# An antibody interface with ferrous iron transport protein A

The target is ferrous iron transport protein A from Sphingosinicellaceae: MRTLNDLRRGERAVIARIAGVGGDEITVRRLHEMGFDDGVEVEMLHRGPVGGDPLALRVGSMVVGLRKALAGMIEIEAAAAFAEAAE

The starting antibody Fv, numbered sequentially along each chain: VH: DVHLQESGPGLVKPSQSLSLTCYVTGYSITSGHSWTWIRQFPGNKLEWMGYITFNGNTYYNPSLKNRISITRDTSKNQFFLKLNSVTAEDTASYYCAALMDLFTTEMDYWGQGTTLTVSS VL: QIVLTQSPAIMSASPGEKVTLTCSASSTVSNIAMYWYQQKPGSSPKLWIYSTSNLASGVPARFSGSGSGTSYSLTISSLEAEDGASYFCHQQSRSPLTFGGGTKLEIK

Every structure and binding effect here is a computational prediction, not a measurement.

## CDR-L3 and the heavy-chain loops

Trial 1 is light-chain Ser93Asp/Arg94Ser. Ser93 grazes target Asp24, Glu25 and Ile26, and Arg94 grazes Ile26. The pair is expected to weaken binding greatly, and no reliable pose emerges. Adding a negative charge and removing a positive one may repel this acidic stretch.

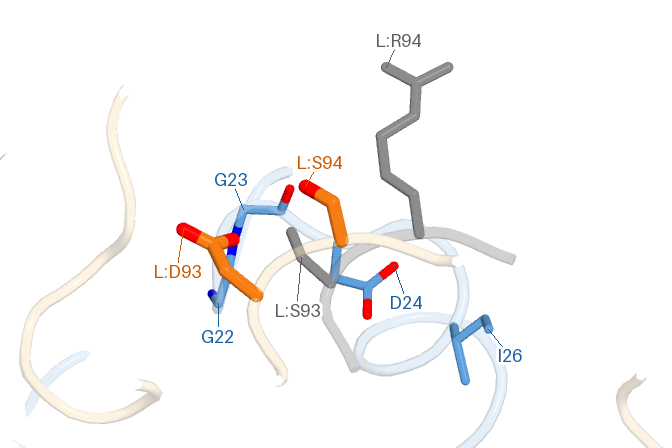
Light-chain Ser93Asp/Arg94Ser near target Asp24 and Ile26, with old side chains gray, new ones orange and target residues blue. Throughout, dashed lines are the polar contacts of just the one model drawn; a bond that most other predictions lack is treated as absent in the text.

Trial 2 is heavy-chain Phe54Leu/Phe103Glu. Phe54 rests on target Met34, while Phe103 lies against Arg30, Leu31, Met34, Leu66 and Leu70. Scoring suggests far poorer binding, again without a dependable pose. Burying a carboxylate in this hydrophobic patch is probably costly, though Leu54 may share the blame.

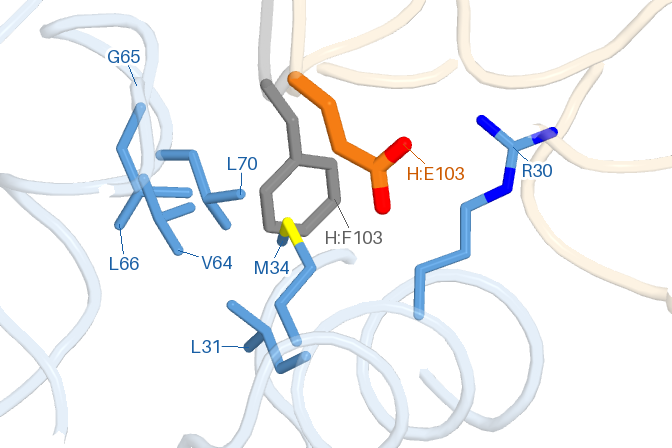
Heavy-chain Phe103Glu among target Leu31, Met34, Leu66 and Leu70.

Trial 3 joins heavy-chain Tyr59Lys with light-chain Ala33Ser/Arg94Gln. Tyr59 leans on target Arg29 and hydrogen-bonds to Glu33; Ala33 brushes target Asp24, and Arg94 brushes Ile26. The prediction is no gain, no loss, so the template stands. Ser33 hydrogen-bonds to target Asp24, and light-chain Ser93 gains backbone bonds to Glu25 and Ile26. Losing the tyrosine's bond and placing lysine beside target Arg29 may offset this.

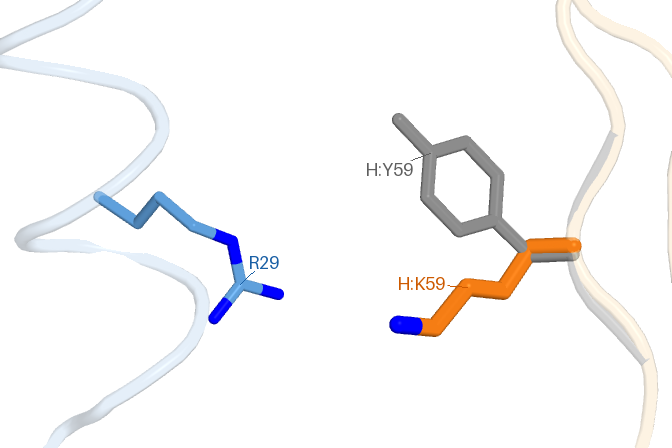
Heavy-chain Tyr59Lys beside target Arg29, with the old binder overlaid on the new pose.

Trial 4, heavy-chain Glu106Asp, shortens a residue with no steady target contact. It is expected to improve binding and enters the template. A backbone hydrogen bond now links Asp106 with target Arg67, perhaps because the shorter side chain lets CDR-H3 settle closer.

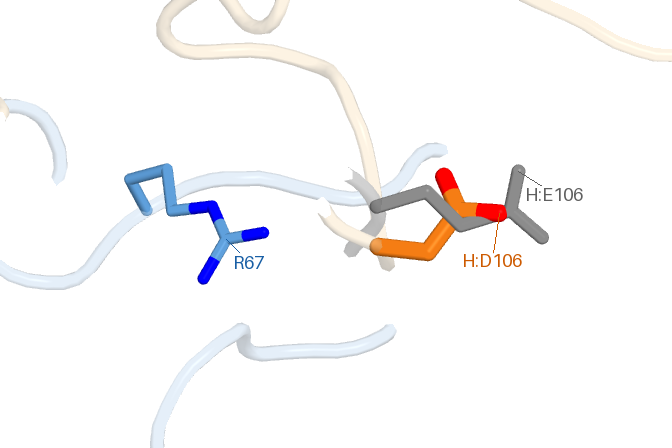
Heavy-chain Glu106Asp near target Arg67.

## CDR-L3 beside target Gly23 to Ile26

Trial 5, light-chain Ser93Leu, replaces the serine that skims target Asp24 to Ile26. Scoring suggests much poorer binding. Leucine presses against target Gly23 and Asp24, so contact alone is not enough. Taken with trial 1, this suggests the position needs a small side chain.

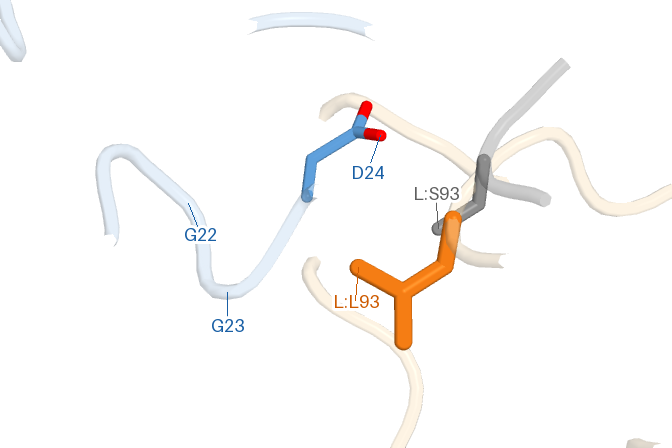
Light-chain Ser93Leu beside target Gly23 and Asp24.

Trial 6, light-chain Ser95Phe, changes another serine that only brushes target Ile26. The variant is dropped, with weaker predicted binding. The ring meets Ile26, but heavy-chain Tyr51 loses its hydrogen bond to target Arg29, possibly because the added bulk disturbs that neighborhood.

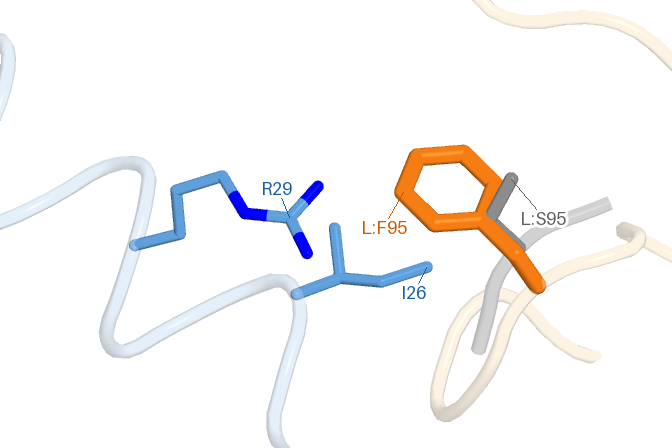
Light-chain Ser95Phe near target Ile26 and Arg29.

Trial 7 combines heavy-chain Asn55Leu with light-chain Arg94Gln/Leu97Ile. Asn55 has a glancing contact with target Glu33, as Arg94 and Leu97 do with Ile26. The set is expected to improve binding and becomes the template. Leu55 settles against target Glu33, Ile97 against Ile26, and Gln94 hydrogen-bonds to the Gly23 backbone. Light-chain Ser93 and Ser95 gain backbone bonds along target Glu25 and Ile26. A closer CDR-L3 fit is a plausible cause, but no mutation can be credited alone.

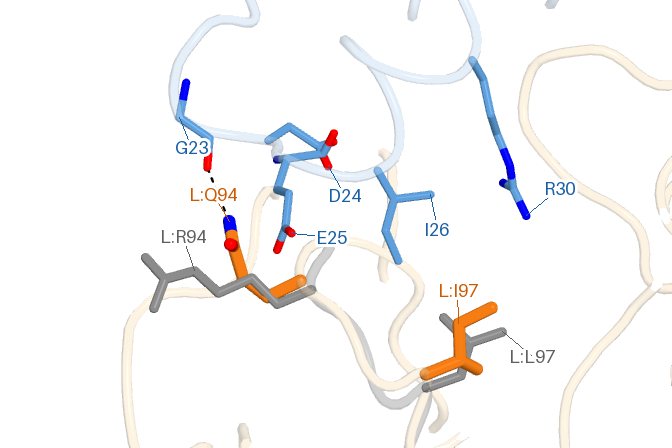
Light-chain Arg94Gln/Leu97Ile along target Gly23 to Ile26.

## Around target Arg29, Arg30 and Arg67

Trial 8 pairs heavy-chain Phe103Val with light-chain Gln92Asp. Phe103 fills the hydrophobic patch, and Gln92 hydrogen-bonds to target Arg30. Scoring suggests far poorer binding. Asp92 forms a salt bridge with Arg30, but valine no longer reaches target Leu70. As in trial 2, losing the large ring may be the main cost, though neither trial isolates it.

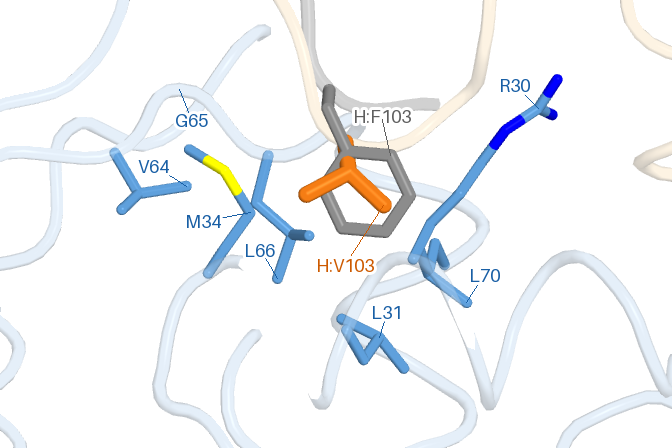
Heavy-chain Phe103Val among target Leu31, Met34, Leu66 and Leu70.

Trial 9 is heavy-chain Tyr51Ser/Tyr59Asn/Asp101Glu. The tyrosines hydrogen-bond to target Arg29 and Glu33 respectively, and Asp101 forms a salt bridge with Arg30. The variant is dropped, with much weaker predicted binding and no trustworthy pose. Altering all three contacts together probably loosens the hold on this helix.

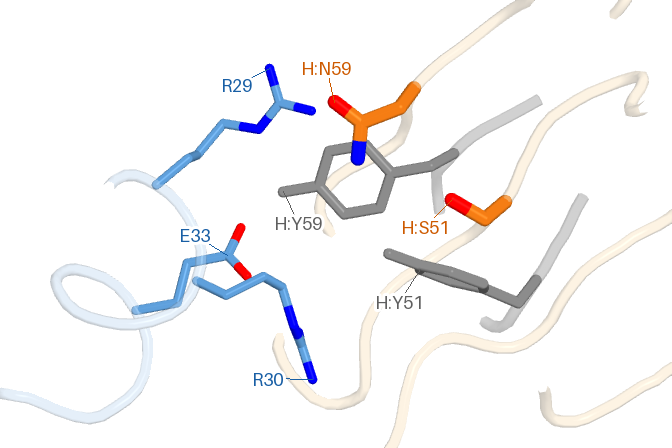
Heavy-chain Tyr51Ser/Tyr59Asn near target Arg29, Arg30 and Glu33.

Trial 10 is heavy-chain Tyr59Phe/Leu102Ile/Asp106Glu. Tyr59 bonds to target Glu33; Leu102 touches Leu70 and pairs backbone to backbone with Arg67; Asp106 now only grazes Arg67. These mutations are expected to weaken binding sharply. Phe59 lacks the bonding hydroxyl, Ile102 loses the backbone pairing, and Glu106 undoes trial 4. New hydrogen bonds elsewhere apparently cannot compensate.

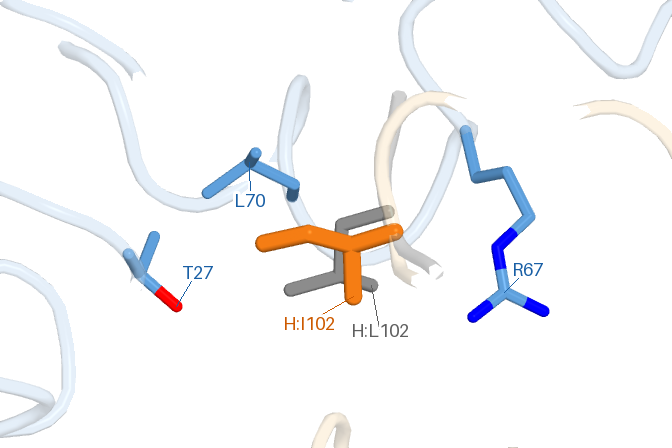
Heavy-chain Leu102Ile near target Thr27, Arg67 and Leu70.

Trial 11, heavy-chain Asp101Pro/Leu102Ile, changes the residues holding target Arg30 and the Arg67 backbone. Scoring suggests far poorer binding. Both links vanish, and heavy-chain Phe103 slips off target Leu70. Proline and β-branched isoleucine both restrict backbone geometry, so they may reshape CDR-H3.

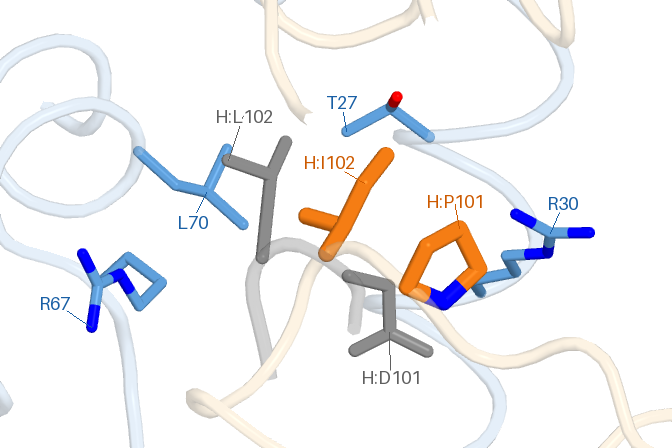
Heavy-chain Asp101Pro/Leu102Ile near target Arg30, Arg67 and Leu70.

Trial 12 joins heavy-chain Met100Gln/Leu102Tyr with light-chain Ser95Phe. Met100 and Leu102 lie against target Arg67, while Ser95 touches Ile26 and has a backbone bond with Glu25. This variant is also dropped, predicted to bind worse. Tyr102 keeps the backbone pairing and adds a hydrogen bond to target Thr27, but Gln100 scarcely reaches Arg67. Heavy-chain Tyr51 loses its bond to target Arg29 as in trial 6, which may implicate Phe95.

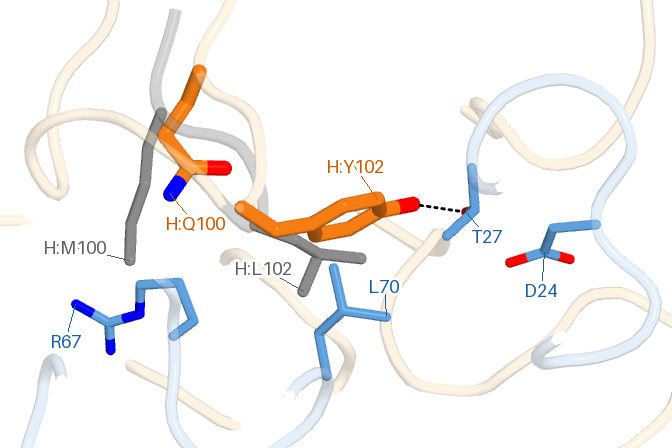
Heavy-chain Met100Gln/Leu102Tyr near target Thr27, Arg67 and Leu70.

## The polar edges

Trial 13 is light-chain Tyr50Glu/Ser95Asp. Framework residue Tyr50 lightly touches target Asp53 and Arg67, and Ser95 sits against Glu25 and Ile26. The pair is expected to improve binding and joins the template. Glu50 forms a salt bridge with target Arg67, and Asp95 with Arg29. Together these probably outweigh Asp95's closeness to the like-charged target Glu25.

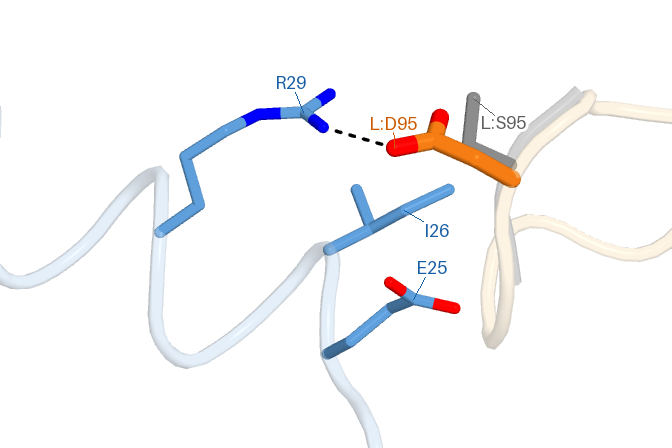
Light-chain Ser95Asp near target Glu25, Ile26 and Arg29.

Trial 14 is heavy-chain Tyr59Lys/Thr104Ser. Tyr59 contacts target Arg29 and Glu33, and Thr104 has a backbone hydrogen bond with Arg67. Scoring suggests essentially unchanged binding, so the template stays. Lys59 lies against the like-charged Arg29, and the hydrogen bonds at both mutated positions disappear. The contacts do not readily explain this tolerance.

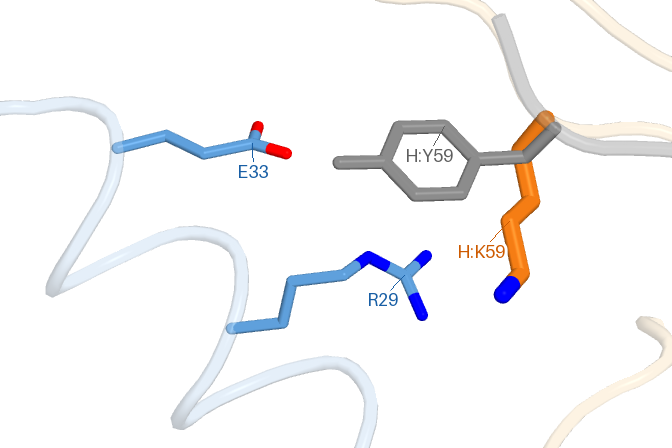
Heavy-chain Tyr59Lys near target Arg29 and Glu33.

Trial 15 pairs heavy-chain Tyr59Lys with light-chain Ala33Ser. Tyr59 still contacts target Arg29 and Glu33, and Ala33 skims Asp24. The variant is kept, with better predicted binding. Lys59 again rests on Arg29, while Ser33 hydrogen-bonds to target Asp24 and Thr27. Those bonds may supply the gain, but serine is never tried alone, and both mutations were in the neutral trial 3, so context seems to matter.

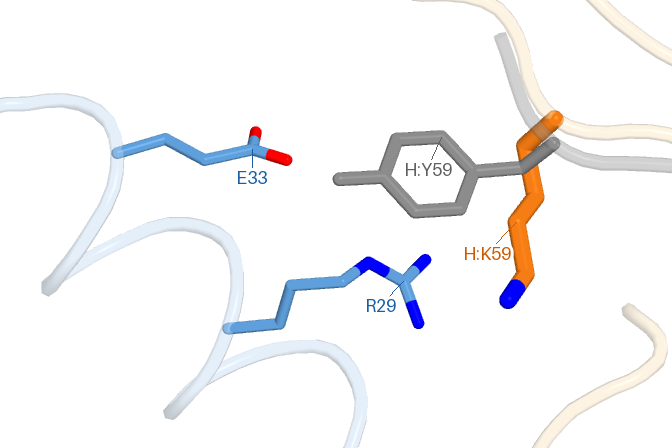
Heavy-chain Tyr59Lys beside target Arg29 and Glu33.

## The whole interface

The best design, from trial 15, has a confidently modelled interface and is predicted to bind far better than the start. It carries heavy-chain Asn55Leu/Tyr59Lys/Glu106Asp and light-chain Ala33Ser/Tyr50Glu/Arg94Gln/Ser95Asp/Leu97Ile.

Its sequence is: VH: DVHLQESGPGLVKPSQSLSLTCYVTGYSITSGHSWTWIRQFPGNKLEWMGYITFLGNTKYNPSLKNRISITRDTSKNQFFLKLNSVTAEDTASYYCAALMDLFTTDMDYWGQGTTLTVSS VL: QIVLTQSPAIMSASPGEKVTLTCSASSTVSNISMYWYQQKPGSSPKLWIESTSNLASGVPARFSGSGSGTSYSLTISSLEAEDGASYFCHQQSQDPITFGGGTKLEIK

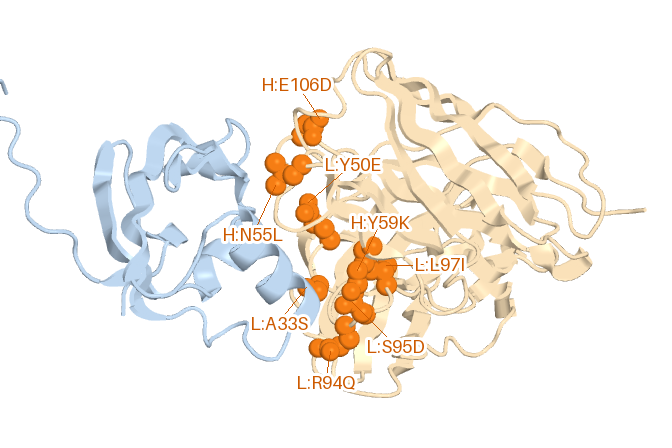
The final complex, with the target pale blue, the binder pale orange and side chains that differ from the start as orange spheres.

The predictions favor a large aromatic at heavy-chain 103 in the patch formed by target Leu31, Met34, Leu66 and Leu70, with heavy-chain Phe54 and light-chain Ile32 covering its margins. They favor carboxylates facing target Arg29, Arg30 and Arg67, from light-chain Asp95, heavy-chain Asp101 and light-chain Glu50 respectively. Heavy-chain Tyr51 should keep its bond to Arg29 and Leu102 its backbone pairing with Arg67, with aspartate preferred at heavy-chain 106.

Along target Gly23 to Thr27, they favor neutral hydrogen-bonding residues (light-chain Ser33, Ser93 and Gln94), with light-chain Ile97 against Ile26. They disfavor bulk at light-chain 93 and 95 and, on evidence from combined mutations only, a small or charged residue at heavy-chain 103, proline at 101 and isoleucine at 102.